# Editing a helical minibinder against a tetratricopeptide repeat protein

The starting design is a minibinder of 91 residues that lays its second and third helices against a mostly helical surface of its target, a tetratricopeptide repeat protein from Desulfocurvus.

Target sequence: MGSVKDRHEAKHRGTHAGCGCGGRRASARVAAVDGGHRHAEGHAECSGGCRCKVLGRIRDLSRAGMQALDIGSHGEAERLLREALDLGRTVGAGAVIDAKTRNCLGIVLHSAGRMVEALAEYHRALTLIEGRVGVDNRLYRVVAANSRKAVGA

Starting binder sequence: MSEEIREELRELREDLIEAKERLRSLKSSGGKYSPEEYERMMKELIYLFREILDLVVRISETEDPGEKEELKKKYREVNKRFEALLEAMLQ

Co-folded model of the target and the binder:
Amino acid sequence: MGSVKDRHEAKHRGTHAGCGCGGRRASARVAAVDGGHRHAEGHAECSGGCRCKVLGRIRDLSRAGMQALDIGSHGEAERLLREALDLGRTVGAGAVIDAKTRNCLGIVLHSAGRMVEALAEYHRALTLIEGRVGVDNRLYRVVAANSRKAVGA
Amino acid sequence: MSEEIREELRELREDLIEAKERLRSLKSSGGKYSPEEYERMMKELIYLFREILDLVVRISETEDPGEKEELKKKYREVNKRFEALLEAMLQ
């Protein structure tokens, strides 16, 4: 029973923009929503525990995982995506980032013929998103479409 | 999906079947499901998942609060069955 009814607002350091991660702008969630490019990725001088740097690491791992899938390295793709998922869980990156990572992992698992595991990841992703942003959200629709392809619907 | 992809999926499926048989042997008689049982479970898992996806859409399109609640109740029942079956198959 994984409830995602978390009305917690304390998780975001500094309630609004202004993550002072050595750089000026919070590199946070806004810029990475659709996989847009990041310019100047040098988060120079961030303290070791800076969330902006860790969130960037999670995104980079996920991107590398999908690149590994593109060249047919399913094992490497899975390893990178599980590392991204573990890191996000460890630092409390939030349900949206978790769901994005699980969607990618579902794609990799499905490509490797591991249907049960793929459905597990898609289901977890859909459940997390549904409770946070609703079923009309673009990410929800992407994950649902991927999972429909996997089950032939 | 091209014929090459279908052939690759077929080959991968055969490898997975072999791996599962070896795992069962290593667990000494600890095999969980016959191939026929596993196939039935897979078909049911896919069916329940499709139902979940359909119910989510129907719930979002339903305005009447009474009908919406009935659909949510059905969703919770189907989802519980899906999760239980999923857990059994991942073990």

All structures and binding outcomes described here are computed by a prediction model, and none is measured in a laboratory.

Along the binder's helix 2, Met42 and Leu45 sit by the target's Val116, and Phe49 lies among the target's Leu119, His123, Leu126, Ser147 and Val151. Ile46 and Arg50 meet the target around Val151, while Leu53 and Val56 reach its Arg148 and Tyr140, respectively. From helix 3, Tyr75 and Asn79 form hydrogen bonds to the target's Glu130 and His123, and the rest of that helix runs back toward Val116.

Each round edits the working design, meaning the best design so far. Every target residue discussed is numbered above 100, and every binder residue below.

## Helix 2 and the target's C-terminal end

Round 1 makes the edit R50E. The binder's Arg50 rests against the target's Val151 and Ala153 and forms hydrogen bonds to the backbone of Val151 and Gly152. Predicted affinity falls sharply, and the edit is dropped. Glu50 keeps only the contact with Val151, the binder shifts, and Phe49 loses touch with Val151. The end of a helix exposes backbone carbonyl oxygens, which probably suit a positive side chain and repel a negative one.

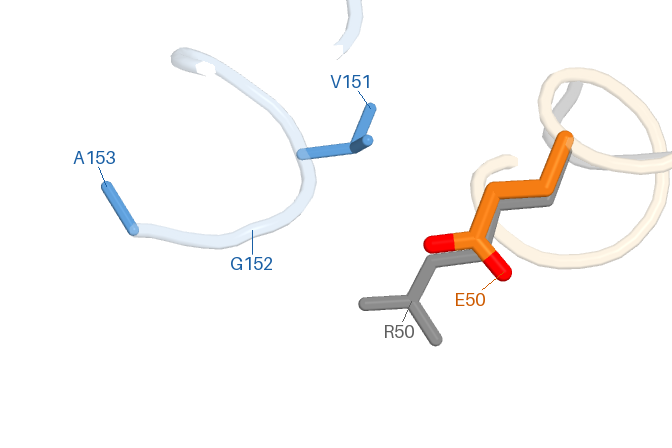
R50E beside the target's Val151, Gly152 and Ala153, with the old side chain in gray, the new one in orange and target residues in blue. Each close-up shows one of several predicted models, with close polar atoms joined by dashes; some don't hold up in repeat predictions, and the text doesn't count them.

Round 2 tries I46M, at another binder residue that leans on the target's Val151. The calculation favors this variant, and it becomes the working design. Met46 still touches Val151, but its neighbors adjust: Phe49 reaches the target's Tyr122, and Leu53 adds Ala144 and Ser147. Meanwhile Arg50 gives up its hydrogen bond to Gly152, and Val56 its contact with Val135. Flexible, unbranched methionine may let helix 2 settle more closely than isoleucine allows.

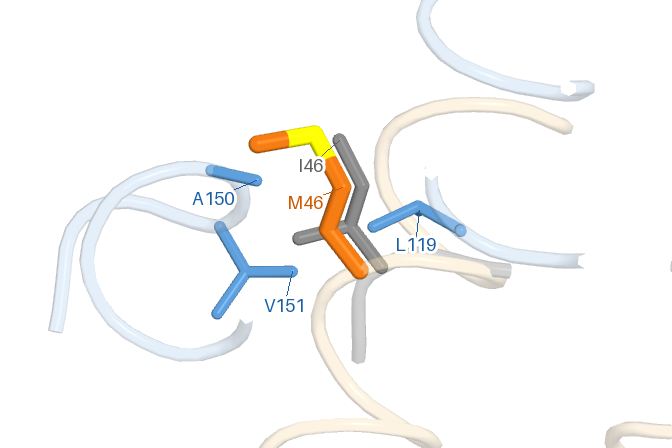
I46M with the target's Leu119, Ala150 and Val151.

## The nonpolar patch at Val116 and Leu119

In round 3 the edit is L45I, where the binder's leucine covers the target's Val116 and Leu119. Predicted affinity is essentially unchanged, so Leu45 stays. Ile45 only grazes these residues, which suggests that a looser fit is acceptable here if the side chain remains nonpolar.

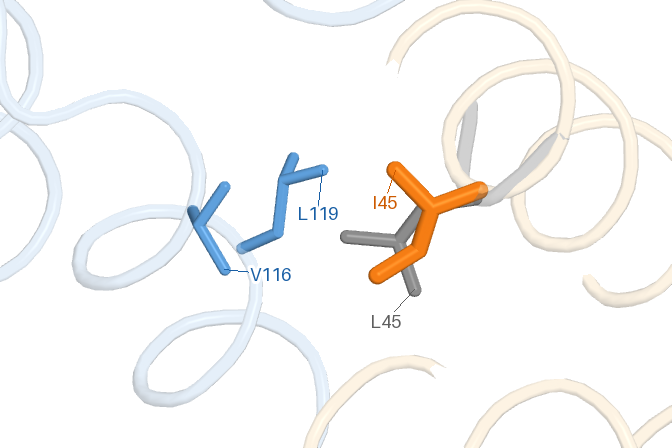
L45I opposite the target's Val116 and Leu119.

Round 4 replaces the same leucine, over Val116 and Leu119, through L45Q. By the model, this variant is far less likely to bind, and it is set aside. The model cannot place the binder reliably, so there are no new contacts to read. A likely cause is the cost of burying glutamine's polar amide against hydrocarbon side chains that offer it no hydrogen bonds.

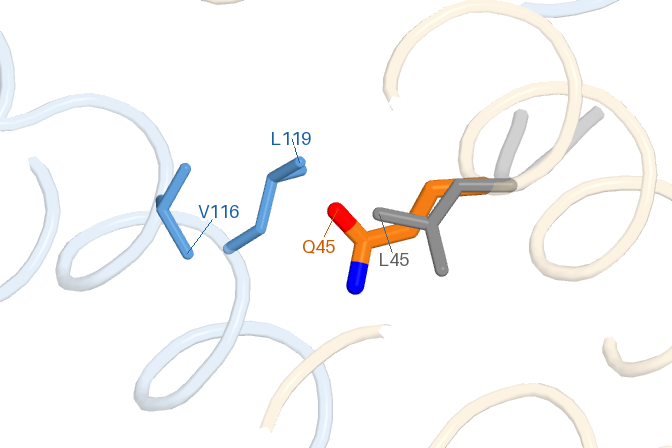
L45Q with the target's Val116 and Leu119.

## The polar contacts of helices 2 and 3

Round 5 combines V78A and E83T on helix 3. Val78 has no consistent contact with the target, while Glu83 lies against its His123. The pair is neither superior nor inferior by the score and is not kept. Ala78 remains out of contact, and Thr83 just brushes His123. The binder shifts, with Val56 replacing Ser60 against the target's Val135 and Leu90 leaving Glu117. Glu83's contact appears dispensable, although the two edits could offset each other.

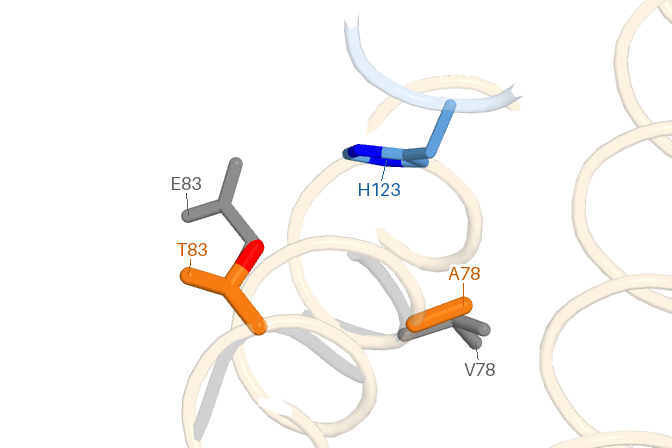
E83T and V78A, shown with the target's His123.

Round 6 tests R50K. In the working design, Arg50 touches the target's Val151 and Ala153 and donates a hydrogen bond to the Val151 backbone. The calculation shows no real preference, and arginine stays. Lys50 touches only Ala153, and Val56 again takes over from Ser60 at Val135. Since the hydrogen bond goes at no evident cost, length and positive charge may matter more than that particular bond.

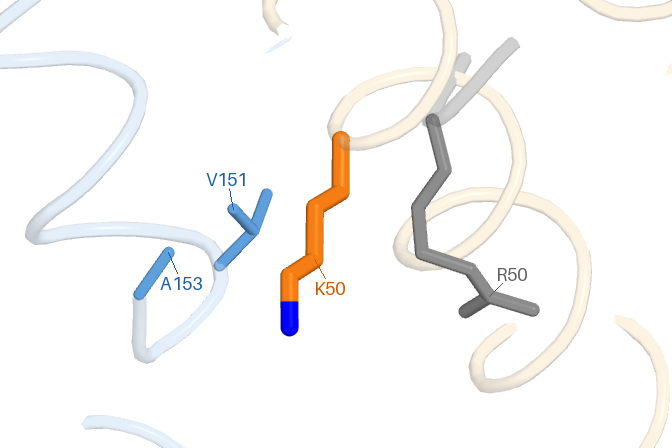
R50K next to the target's Val151 and Ala153.

Round 7 applies R50S to that same arginine beside Val151 and Ala153. The result is strongly disfavored by the calculation and is discarded. No dependable arrangement of the complex emerges. Taken with glutamate and lysine, the short, neutral serine supports the inference that this site needs a long, positive side chain, and that merely avoiding negative charge is not enough.

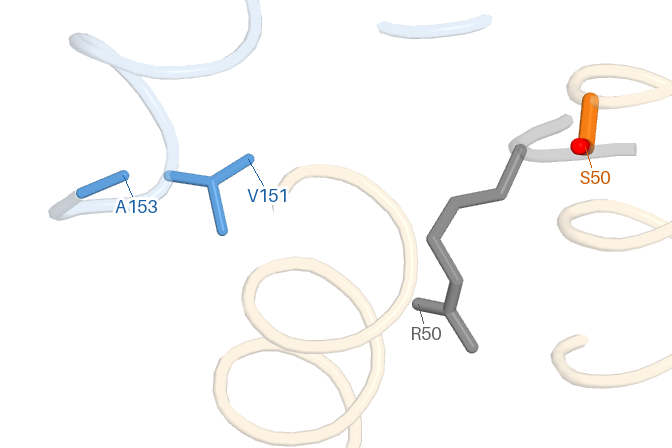
R50S next to the target's Val151 and Ala153.

Round 8 pairs E44L with Y75K. The binder's Glu44 makes no lasting target contact, whereas Tyr75 lies against the target's Glu130 and forms a hydrogen bond with it. Predicted affinity rises, and both edits join Met46 in the working design. Lys75 forms a salt bridge with Glu130, Leu44 stays off the interface, and the contact with Val135 passes from Ser60 to Val56. The new charge pair is a plausible explanation. However, leucine could also help by stabilizing helix 2 or removing a negative charge, and neither edit is tested alone.

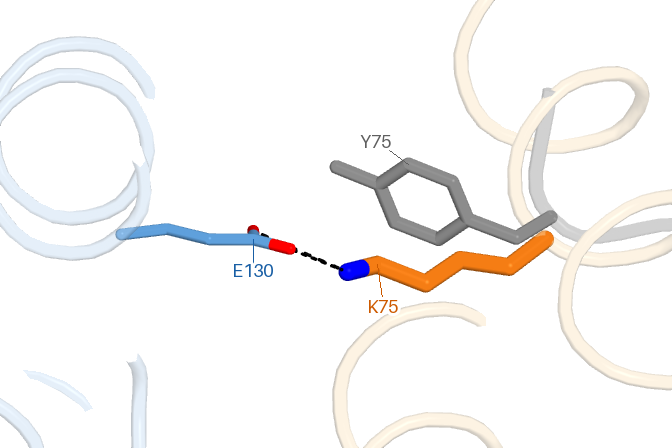
Y75K facing the target's Glu130.

## The middle of the interface

Round 9 introduces L53I and F82V. The binder's Leu53 fits against the target's Ala144, Ser147 and Arg148, with a backbone hydrogen bond to Arg148, and Phe82 rests on His123. This variant is far inferior by the score, so neither edit is kept. Ile53 loses Ser147 and the hydrogen bond, while Val82 still touches His123, now joined by Leu86. Elsewhere, Phe49 loses Tyr122 and Leu126, and Leu45 loses Val116. Both new side chains branch close to the backbone, which tends to suit helices poorly and may disturb the packing, but their effects cannot be separated.

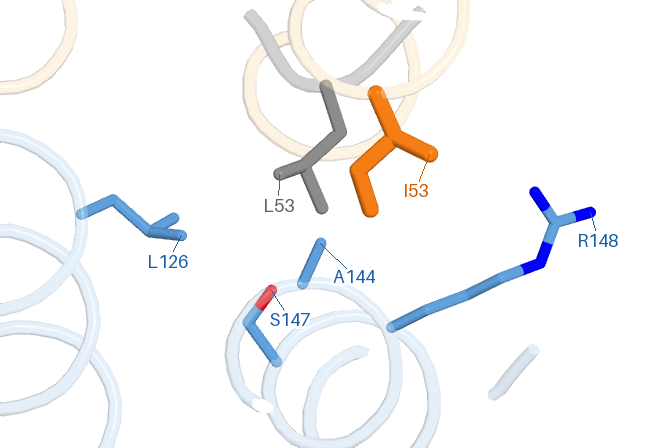
L53I among the target's Leu126, Ala144, Ser147 and Arg148.

Round 10 makes the single edit L53Y, at the leucine lying against Ala144, Ser147 and Arg148. Predicted affinity falls steeply, and Leu53 remains. Tyr53 keeps Ala144 and Arg148 but loses Ser147 and the backbone hydrogen bond. Phe49 parts from Tyr122, and a salt bridge between the binder's Asp54 and the target's Arg148 breaks, although Glu83 gains a hydrogen bond to His123. The ring is probably too bulky for a site that leucine fits. Both variants at this position lose the Ser147 and Tyr122 contacts gained in round 2, suggesting that side-chain shape matters here.

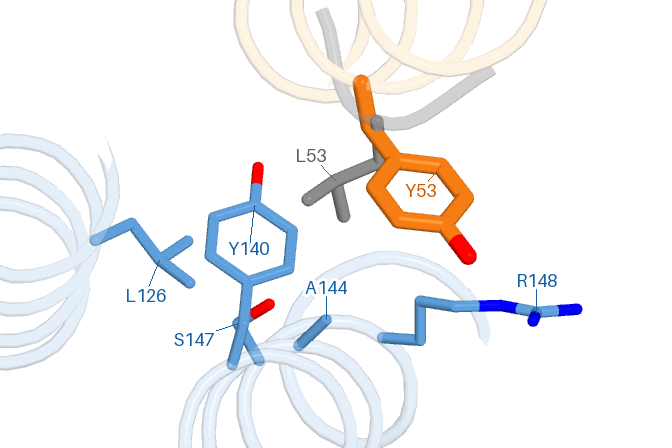
L53Y among the target's Leu126, Tyr140, Ala144, Ser147 and Arg148.

## The periphery and the contact with His123

In round 11, A88V alters a helix 3 residue that has no regular partner on the target. By the model, the variant is about as likely to bind as before, and it is not adopted. Val88 does not engage the target either, which probably explains the result. Arg50 picks up a contact with Val151 that the working design now lacks, with no evident benefit.

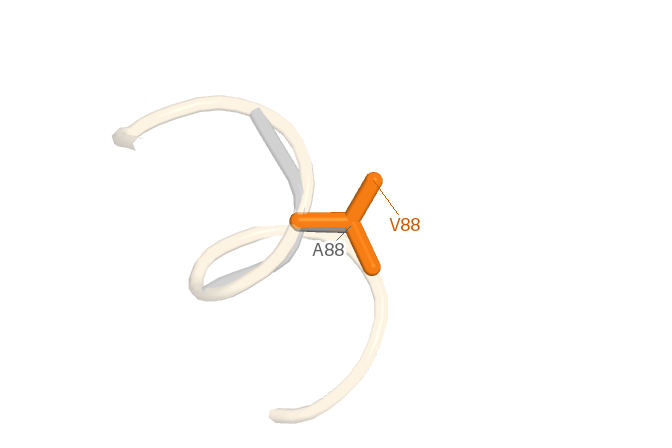
A88V, with no target residue near enough to be drawn.

Round 12 tries S60A on helix 2, where Ser60 has had no stable target contact since round 8. Predicted affinity holds level, and serine stays. Ala60 is likewise uninvolved, so the hydroxyl seems to contribute little.

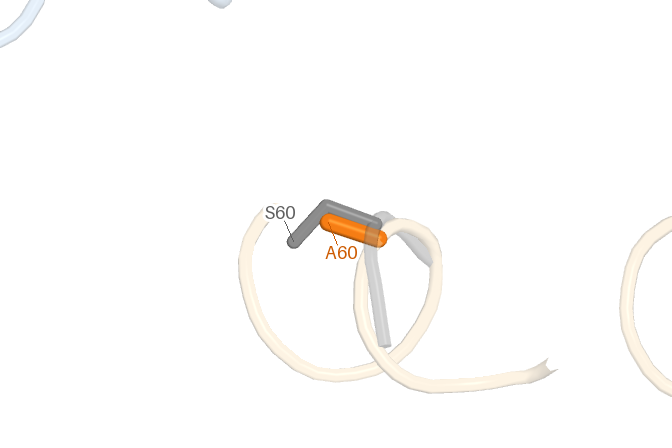
S60A, with no target residue within drawing range.

Round 13 makes S60A together with N79D. Ser60 is off the interface, while Asn79 forms a hydrogen bond with the target's His123. The calculation disfavors the pair, and it is dropped. Ala60 still has no partner, and Asp79 keeps a hydrogen bond to His123, while Arg50 adds Val151. Because S60A alone was neutral, N79D is the likely cause, though the contacts do not show why.

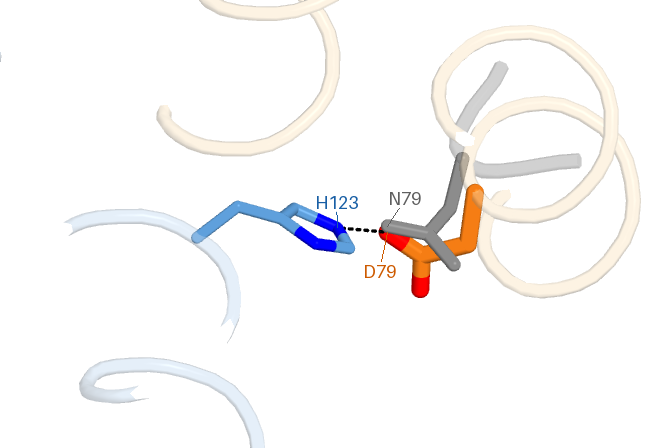
N79D beside the target's His123.

Round 14 places E3P near the start of helix 1, where the binder's Glu3 has no persistent contact with the target. The variant ranks about even by the score and is not carried forward. Pro3 also stays clear of the target. Proline is often tolerated in a helix's first turn, which may be why it costs so little.

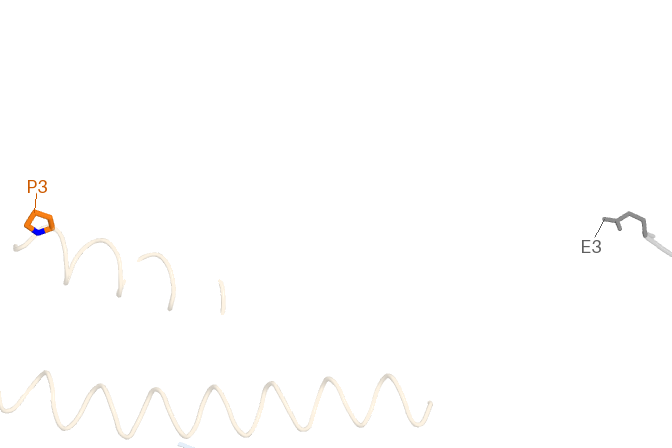
E3P, with the old binder overlaid on the new pose and no target residue close enough to draw.

Round 15 joins E7R to N79D. Glu7, on helix 1, does not engage the target, and Asn79 has its hydrogen bond to His123. The model finds this variant less likely to bind, so the working design stands. Arg7 finds no partner, Asp79 retains the bond, Arg50 adds Val151, and Leu86 adds Val116. E7R is not tested alone, but the repeated decline points to N79D. One possibility is that partly burying a charged carboxylate costs more than burying a neutral amide, even when both make a hydrogen bond.

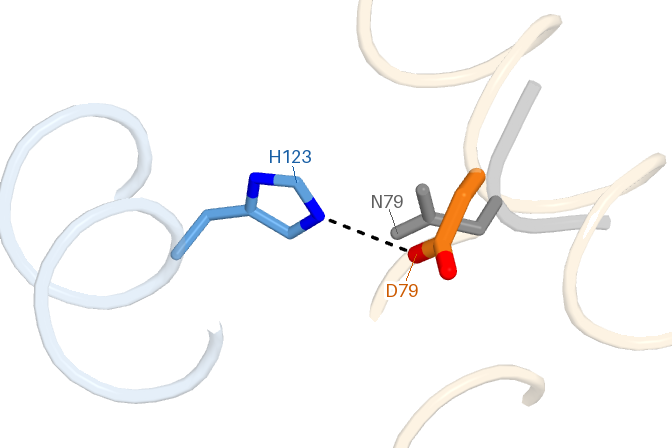
N79D and the target's His123.

## The edge by Tyr140 and Arg148

Round 16 edits adjacent binder residues with V56A and V57D. Val56 contacts the target's Val135 and Tyr140, and Val57 only skims Arg148. Predicted affinity scarcely moves, and neither edit is kept. Ala56 preserves both contacts, Asp57 forms a salt bridge with Arg148, and Arg50 adds Val151. The bridge may add little because Asp54 already pairs with Arg148, or its benefit may be offset by the smaller side chain at position 56.

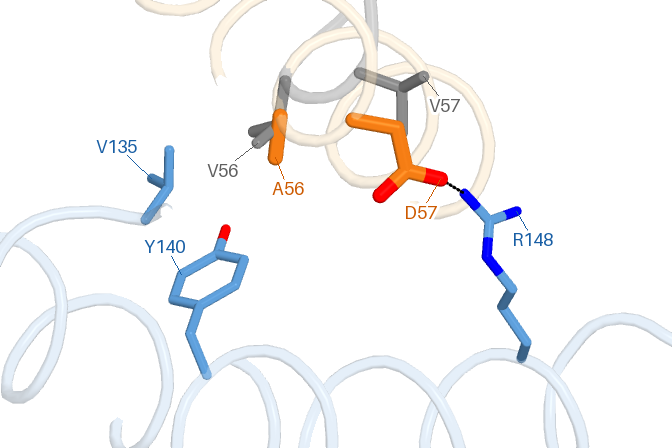
V56A and V57D with the target's Val135, Tyr140 and Arg148.

## The whole interface

The best design overall is the one from round 8, carrying E44L, I46M and Y75K. It is superior to the starting design by the score, and its interface is predicted with confidence.

Final binder sequence: MSEEIREELRELREDLIEAKERLRSLKSSGGKYSPEEYERMMKLLMYLFREILDLVVRISETEDPGEKEELKKKKREVNKRFEALLEAMLQ

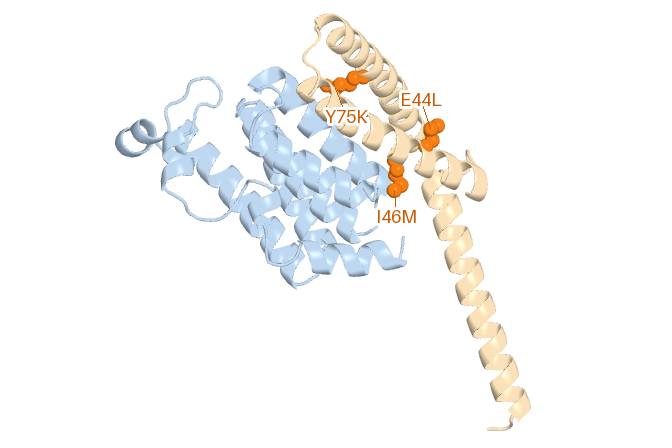
The final complex, with the target in pale blue, the binder in pale orange and the side chains that differ from the start as orange spheres.

Against this target, the predictions favor a nonpolar stripe along the binder's helix 2. Phe49, itself never edited, lies at its center, with Met42 and the helix 3 residues Leu86, Met89 and Leu90 covering the target's surface around Val116 and Ala120. The calculation accepts leucine or isoleucine at position 45, prefers methionine to isoleucine at 46, and favors keeping leucine at 53.

Around that stripe, the predictions favor a long, positive side chain at 50, either arginine or lysine, and neutral asparagine at 79 facing the target's His123. The best design also pairs Asp54 with the target's Arg148 and Lys75 with its Glu130, although the predicted gain from Lys75 is seen only together with Leu44.

The predictions argue against polar glutamine at 45, a short or acidic residue at 50, tyrosine at 53, isoleucine at 53 combined with valine at 82, and aspartate at 79. The single edits away from the contact surface, at positions 3, 60 and 88, leave predicted affinity about where it was.